Shaping a minibinder for the Brevibacillus distal rod protein

The binder covered a surface of the Brevibacillus distal rod protein made of strands, loops and a short stretch of helix, where hydrophobic side chains lay among charged and polar ones. All structures and binding outcomes here were computed by a prediction model, and none was measured in an experiment.

Target sequence: MQSLNISTSALRAVQQVLDVTSNNIANVNTVGFKGSSADFSELLSDTMDKQPVTDQVNRNTPAGISIGSGVKLGMTRTSLKQGGVLTTEAPTDLMIEGDGMFIVRKQMMDENGQVIFRNGRPAEEYYATRNGNFHLQKNANERYNLLTATGEVLVDASGIEIDIDDPQGGQITVNDHGEILVNGKSASISTIPLFKIKNQDRYERVGQNNLRITNNAADLAGMTRIDYASGEGQLRQGMLETSNVELNHEMTQLMLAQRAYQFNARALSISDQMMSTANMLRSR

Starting binder sequence: SSPKAEVNRRVLDQADALDRQLRRARRRRAGEDNTELDALLAAVEVLREKYRRALDAGDPDAVSEDDAEFHFFVRLLVERFLDENAQ

This is the structural model for those sequences.
């Protein structure tokens, strides 16, 4: 019974690694994507060391003690490593160099394109993202907002959409401190804020690269606006951050997970045959 | 009109709306534990006073990016509270 439980637990760990690795590979070309880490070698070692073999674990058998200290079955960790640089020369493409994420707002719509209301208020969701692939959209006031491809609007520190003066045929300039200019003059009173998000793994991923900001105090306490003067983060115009997924590493993890799956499936089949044999002997 | 003052006006209007909604919810919750609701009302009142004062003085820079961030977070917390308690 112990080896059956351990093999079932190991299969769940392998499924988690397969899911994480497959998602990373699917997003290797996704702008601003931060891959999740589920190192299968650590998960496999931890799973095998948790077999209940108390007589083998004495004070002089340290291998089971040191393994698994940082990795558990229910946990994946997002890699926060800076991705690469894609130079696009588009004035509304923005890359975050260093720490930080943009905050964008989605207006919730029903299937007919009508605004959903909650308690007499328009229902809105906020996301944090590293994806700086924006475009200008004219609003009702003949000013401009920055939107993602999926229609979320870039917001300022108060959660209000950033309004940009009509560039009048000129191009906007965004400096490294998030100020928006046209012809050397400020074109918006709002600067583009960057927020550092502690413990990104507690946030729900939505779509390819958005973290859904849940409206509770613990999540908001983990969000800190970056002071650009600190140097923790800055903006680069005309560039996009590529995925930080290392394809060779992910393919290796996939191969290891597939191998471990086959091994554990065989172990589970042998255990089932042993139980079937034991039941047949007992009924005699 | 000053664009910064326009943004500050919009923030104050939002805070005023939150205040009205929270007070309405408080009347419906007579006799319940209103510790969280009263904390939210207090936070909204701090914001309303600061933005009102800035607008009245004609000094749009009397409110900071930290005030804007606080307003954003308070609004999100209030909206969640109202959604969970409006049933």
């Amino acid at each position: 019974m112990q080896s059956l439980n351990i093999s079932t637990s190991a299969l769940r760990a392998v499924q988690q690694v397969l899911d994480v690795t497959s998602n990373n590979i699917a997003n290797v070309n996704t702008v601003g994507f931060k891959g999740s880490s589920a190192d299968f070698s650590e998960l496999l070692s931890d799973t095998m060391d948790k077999q209940p073999v108390t007589d083998q674990v004495n004070r002089n058998t340290p291998a089971g003690i040191s393994i698994g200290s940082g990795v558990k079955l229910g946990m994946t960790r997002t890699s926060l490593k800076q991705g690469g640089v894609l130079t696009t020369e588009a004035p509304t493409d923005l890359m975050i160099e260093g720490d930080g994420m943009f905050i964008v707002r989605k207006q919730m719509m029903d299937e007919n394109g009508q605004v959903i209301f909650r308690n007499g208020r328009p229902a809105e969701e906020y996301y944090a993202t590293r994806n700086g692939n924006f475009h200008l959209q004219k609003n009702a006031n003949e000013r401009y907002n920055l939107l993602t491809a999926t229609g979320e609007v870039l917001v300022d520190a108060s959660g209000i959409e950033i309004d940009i003066d009509d560039p009048q045929g000129g191009q906007i300039t965004v400096n490294d401190h998030g100020e928006i200019l046209v012809n050397g003059k400020s074109a918006s009173i709002s600067t583009i804020p960057l927020f550092k998000i502690k413990n990104q793994d507690r946030y729900e991923r939505v779509g390819q690269n958005n973290l859904r900001i849940t409206n509770n105090a613990a999540d908001l306490a983990g969000m800190t606006r970056i002071d650009y003067a600190s140097g923790e983060g800055q903006l680069r115009q005309g560039m996009l951050e590529t995925s930080n997924v290392e394809l060779n590493h992910e393919m290796t993890q996939l191969m290891l997970a597939q191998r471990a799956y086959q091994f554990n499936a065989r172990a589970l089949s042998i255990s089932d045959q042993m139980m079937s044999t034991a039941n047949m002997l007992r009924s005699r | 009109s000053s664009p910064k003052a326009e943004v500050n006006r919009r923030v104050l209007d939002q805070a005023d709306a939150l205040d009205r909604q929270l007070r309405r919810a408080r009347r419906r919750r007579a006799g319940e534990d209103n510790t969280e609701l009263d904390a939210l009302l207090a936070a909204v009142e701090v914001l309303r006073e600061k933005y009102r004062r800035a607008l009245d003085a004609g000094d749009p820079d009397a409110v900071s990016e930290d005030d804007a961030e606080f307003h954003f977070f308070v609004r999100l917390l209030v909206e969640r509270f109202l959604d969970e308690n409006a049933q």

The binder had 87 residues, so every residue numbered above 100 below belongs to the target. The binder's third helix laid Phe72, Phe73, Leu76 and Leu77 across a patch that included target Ile103, Tyr126, Phe195, Leu220 and Met223, with salt bridges to Arg225 at one end and Arg121 at the other. Its first helix reached target Ile160, Glu161 and Ile189. This design began as the running best, and each variant was built on the running best of the moment.

The first variant changed Glu79 to Tyr and Leu82 to Ile in the third helix. Glu79 had rested against target Arg121, while Leu82 had only grazed Asn119 and Arg121. Relative to the running best, the variant was predicted to bind better, and both substitutions were kept. Tyr79 still lay against Arg121, and Ile82 settled onto Asn119. An aromatic ring can offer arginine a broad packing surface, though either substitution might explain the gain.

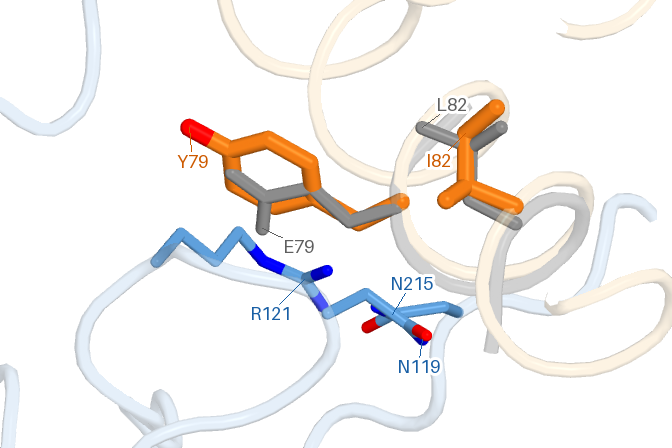
Glu79 to Tyr and Leu82 to Ile, with old side chains gray, new ones orange, and target Asn119, Arg121 and Asn215 blue. These views use one predicted model apiece and draw its polar contacts as dashes; only those that persist from model to model count as bonds in the text.

Next came Asp19 to Asn, Glu69 to Thr and Phe73 to Lys. Asp19, in the first helix, had no stable target contact. Glu69 had touched Phe195 and bonded to Arg225 through a salt bridge and a backbone hydrogen bond, and Phe73 had covered Phe195, Leu220 and Met223. On this prediction, the substitutions made binding stronger, and all were carried forward. Asn19 stayed clear of the target, Thr69 retained Phe195, and binder Phe72 gained Met223. Lys73 lay along Leu220 and Met223 and hydrogen-bonded to their backbones. Lysine may suit this spot because its carbon chain packs while its amine reaches carbonyl oxygens, but its effect was not isolated.

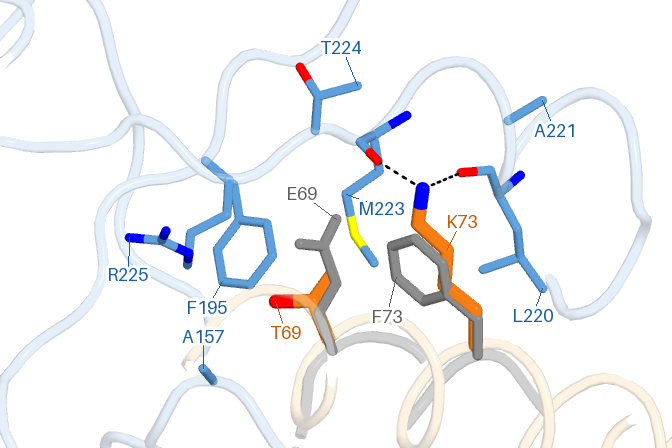
Phe73 to Lys and Glu69 to Thr, near target Phe195, Leu220, Met223 and Arg225.

Pro3 to Ile altered the beginning of the first helix, where proline had touched target Ile189. Modelled binding rose, and this variant became the running best. Ile3 kept Ile189 and also reached Arg143 and Asp163, suggesting that the larger hydrophobic side chain covered this edge of the site more fully.

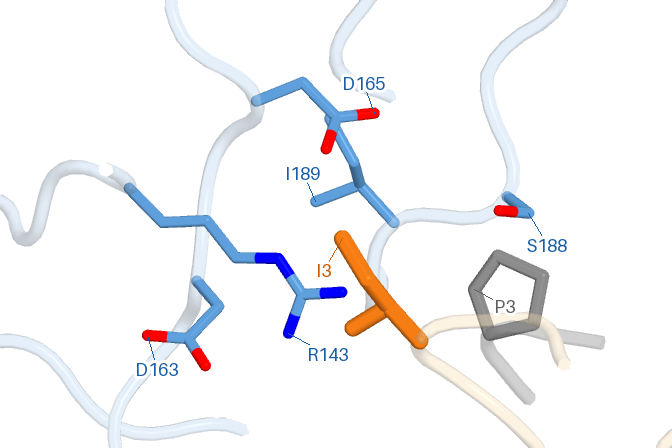
Pro3 to Ile near target Arg143, Asp163 and Ile189, with the old binder laid onto the new pose.

Ala68 to Lys was paired with Tyr79 to Arg. Ala68 had sat against the target loop at Ala157 and Ser158, and Tyr79 against Arg121. For predicted binding, the pair was harmful and was dropped. Lys68 touched the same loop, while Arg79 formed a salt bridge with Glu124 but brought its positive charge close to Arg121. Repulsion there, or crowding at position 68, may have outweighed the new bridge.

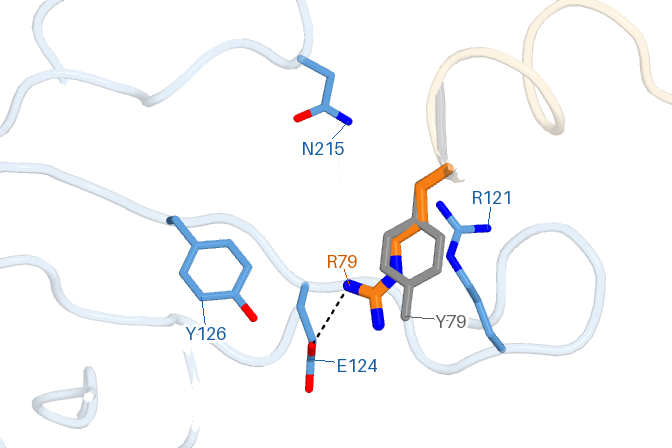
Tyr79 to Arg, near target Arg121 and Glu124.

Another variant combined Arg10 to Lys, Glu65 to Leu and Asp83 to Tyr. Arg10 had touched Ile160 and paired with Glu161, and Glu65 had leaned on Arg225. Asp83 had contacted Arg118, hydrogen-bonded to Asn119 and paired with Arg121. The binder's modelled hold on the target was much weaker, and the running best stood. Lys10 switched its salt bridge to Asp163, Leu65 stayed on Arg225, and Tyr83 retained only Arg118. Losing the polar bonds of Asp83 was one plausible cause.

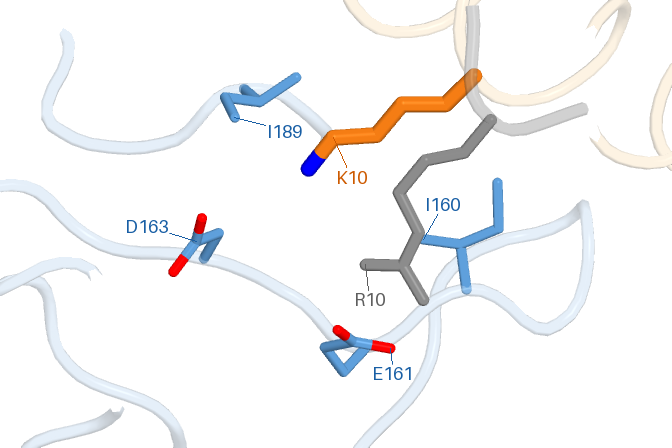
Arg10 to Lys, near target Ile160, Glu161 and Asp163.

Ala68 to Lys was then combined with Thr69 to Tyr. The alanine had touched Ala157 and Ser158, and the threonine Phe195. Predicted binding deteriorated versus the running best, so neither was kept. Tyr69 spread onto Met223, Thr224 and Arg225, but binder Phe72 lost Met223 and Lys73 lost its hydrogen bond to Leu220. The tyrosine may have gained contacts at its neighbours' expense, although Lys68 could also have contributed.

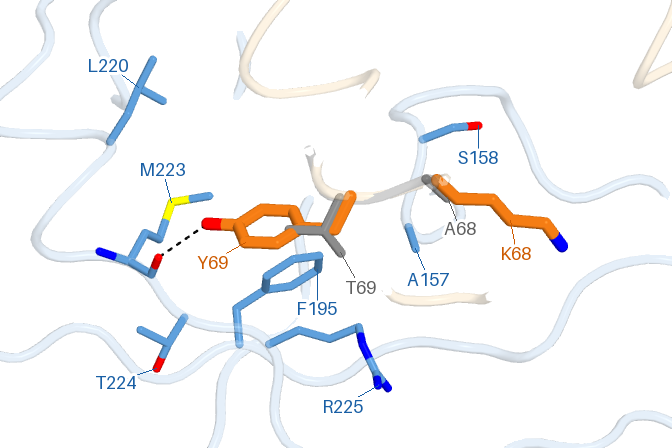
Thr69 to Tyr and Ala68 to Lys, near target Ala157, Ser158, Phe195 and Met223.

Gln14 to Glu, Phe72 to Ala and Arg75 to Gln followed. Gln14 had only brushed Ile160. Phe72 had nestled among Ile103, Tyr126, Ser158, Gly159 and Met223, and Arg75 had hydrogen-bonded to Tyr126 and the Ser158 backbone. Relative to the running best, this variant was expected to bind far worse and was discarded. It could not be placed reliably on the target, so no new contacts could be read. Removing the central ring, the neighbouring hydrogen bonds or both probably undermined the interface.

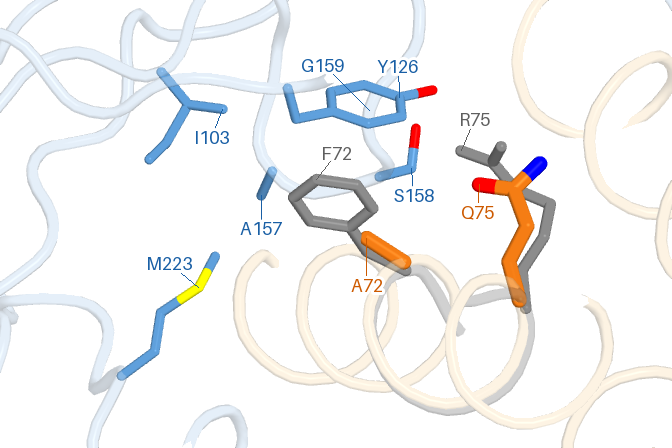
Phe72 to Ala and Arg75 to Gln, laid onto the earlier pose near target Ile103, Tyr126 and Ser158.

The next variant carried Ile3 to Leu, Phe72 to Leu and Leu76 to Asn. Ile3 had covered Arg143, Asp163 and Ile189, Phe72 had occupied its site beside Tyr126, and Leu76 had touched Tyr126, Asn215 and Leu220. On this prediction, the substitutions made binding far weaker, and none was retained. The binder's position was again uncertain. A smaller residue at 72 and a polar one at 76 may have left too little hydrophobic surface around Tyr126.

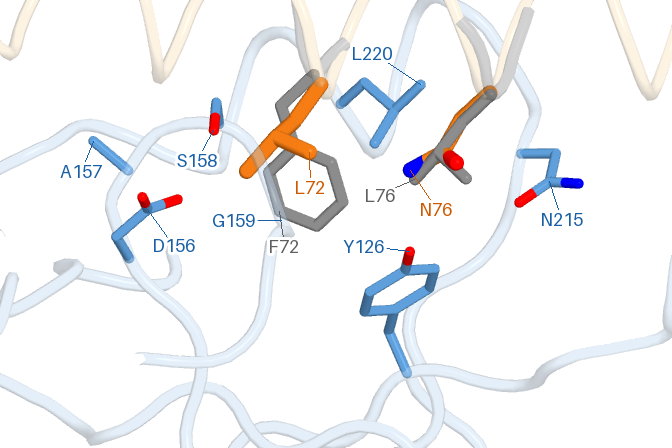
Phe72 to Leu and Leu76 to Asn, laid onto the earlier pose near target Tyr126, Asn215 and Leu220.

Ala68 to Gly removed the methyl group that had faced target Ala157 and Ser158. Binding dropped in the model, and alanine stayed. Gly68 scarcely reached the loop. The methyl probably supplied useful packing, and glycine's flexibility may also have loosened the helix.

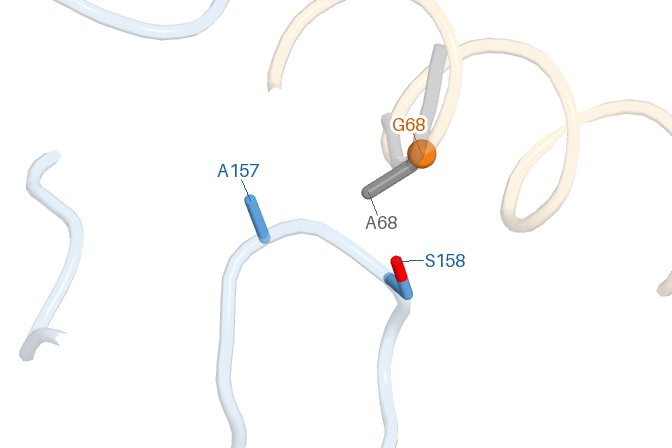
Ala68 to Gly, beside target Ala157 and Ser158.

Arg10 to Glu and Asp83 to Leu replaced the salt-bridge partners of target Glu161 and Arg121, respectively. For computed binding, the pair was very harmful and was set aside. Both bridges vanished, leaving Glu10 in faint contact with Ile160 and Leu83 with Asn119. Complementary charge likely mattered at one or both positions.

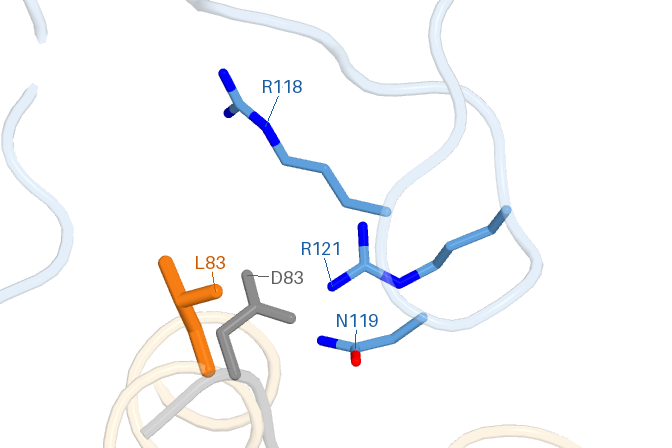
Asp83 to Leu, near target Arg118, Asn119 and Arg121.

Phe72 to Tyr came with Ala86 to Tyr. Phe72 had reached Ile103 within its hydrophobic site, while Ala86, in the binder's tail, had skimmed Asn119. The predicted hold on the target was much weaker, and the variant was dropped. Tyr72 lost Ile103 but kept the ring's other contacts, and Tyr86 remained marginal. The site may accommodate a hydroxyl poorly, though an effect of Tyr86 could not be excluded.

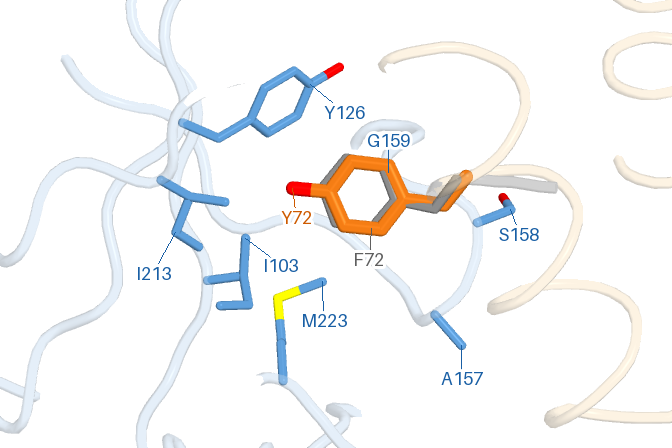
Phe72 to Tyr, near target Ile103, Tyr126 and Met223.

Leu77 to Thr changed a residue that had lain against Ala217 and Leu220 in the target's helix. Predicted binding held about steady, and the running best was left as it was. Thr77 made only glancing contact with Leu220, while binder Arg80 gained a hydrogen bond to the Asn215 backbone and lost Asn216. Either the leucine's packing mattered little or the new bond made up for it.

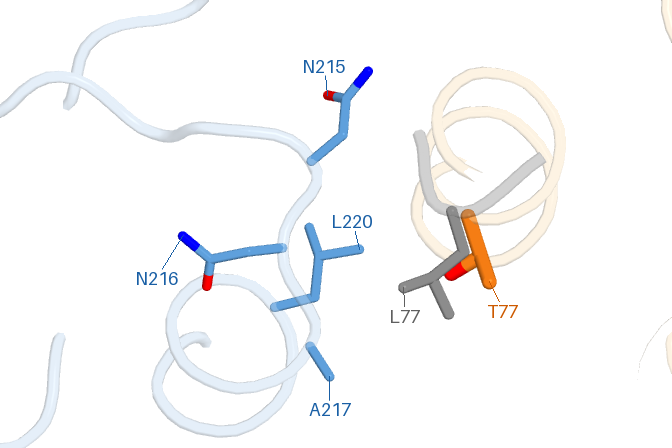
Leu77 to Thr, near target Asn215, Ala217 and Leu220.

Glu65 to Gln neutralized a third-helix residue that had rested on target Arg225. Relative to the running best, the variant was predicted to bind worse, so glutamate remained. Gln65 still touched Arg225, and elsewhere Ile3 lost Arg143. Because glutamine and glutamate have similar shapes, weaker attraction to Arg225 was a likely reason, even though Glu65 had formed no direct salt bridge.

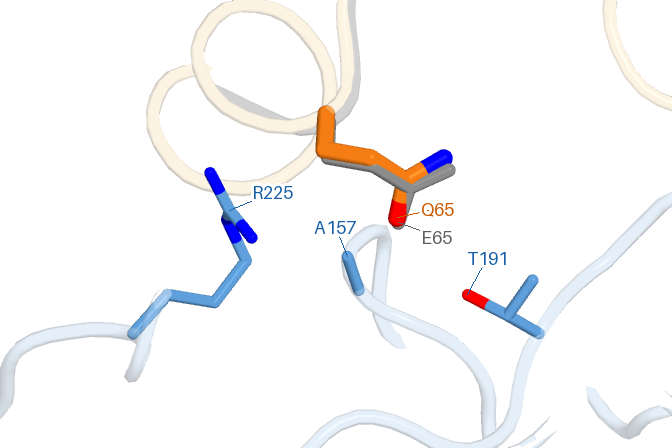
Glu65 to Gln, near target Thr191 and Arg225.

Ala68 to Val was tried with Arg80 to Lys. Ala68 had contacted Ala157 and Ser158, and Arg80 had contacted Asn215 and Asn216. On this prediction, the pair made binding far weaker and was not adopted. Both new residues kept the same partners, so the local contacts did not explain the loss. Branched valine might have fitted poorly between the binder's helix and the target loop.

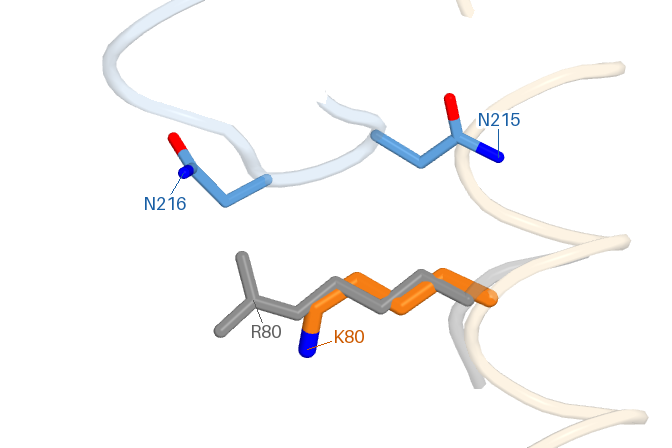
Arg80 to Lys, beside target Asn215 and Asn216.

Ile3 to Met, Glu6 to Asp and Arg10 to Tyr all fell in the first helix. Ile3 had touched Arg143, Asp163 and Ile189, while Glu6 and Arg10 had formed salt bridges with Arg143 and Glu161, respectively. Modelled binding fell, and the running best stood. Met3 only grazed Ile189, Asp6 had no lasting contact, and Tyr10 kept just Ile160. Reduced packing and the missing bridges could each have contributed.

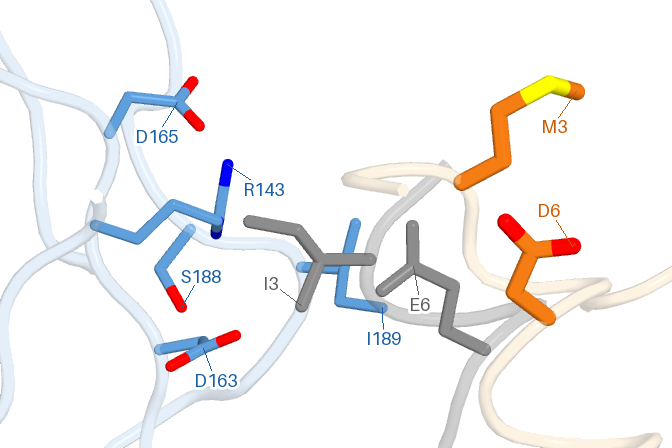
Ile3 to Met and Glu6 to Asp, near target Arg143, Asp163 and Ile189.

The best design overall therefore carried Pro3 to Ile, Asp19 to Asn, Glu69 to Thr, Phe73 to Lys, Glu79 to Tyr and Leu82 to Ile. It was predicted to bind far better than the starting design, with a confidently modelled interface.

Final binder sequence: SSIKAEVNRRVLDQADALNRQLRRARRRRAGEDNTELDALLAAVEVLREKYRRALDAGDPDAVSEDDATFHFKVRLLVYRFIDENAQ

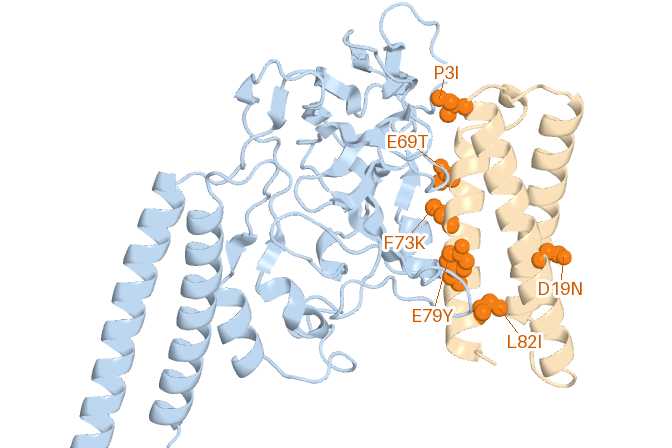
The final complex, with the target pale blue, the binder pale orange and side chains that differ from the start as orange spheres.

Against this target, the predictions favored a hydrophobic centre of binder Phe72 and Leu76 around target Tyr126, with Arg75 supplying hydrogen bonds alongside. Every variant that replaced Phe72 fared far worse, although each also carried other substitutions. Single substitutions supported isoleucine over proline at position 3, a negative charge at 65, and alanine over glycine at 68, whereas position 77 tolerated threonine.

From grouped substitutions, and so with less certainty, the predictions favored a compact Thr69, a Lys73 that reached the target backbone, and Tyr79 and Ile82 against the loop bearing Asn119 and Arg121. They also favored keeping Glu6, Arg10 and Asp83 paired with opposite charges on the target. They weighed against larger residues at 68, tyrosine at 69 or 72, a positive charge at 79 beside Arg121, and loss of the salt bridges around the hydrophobic centre.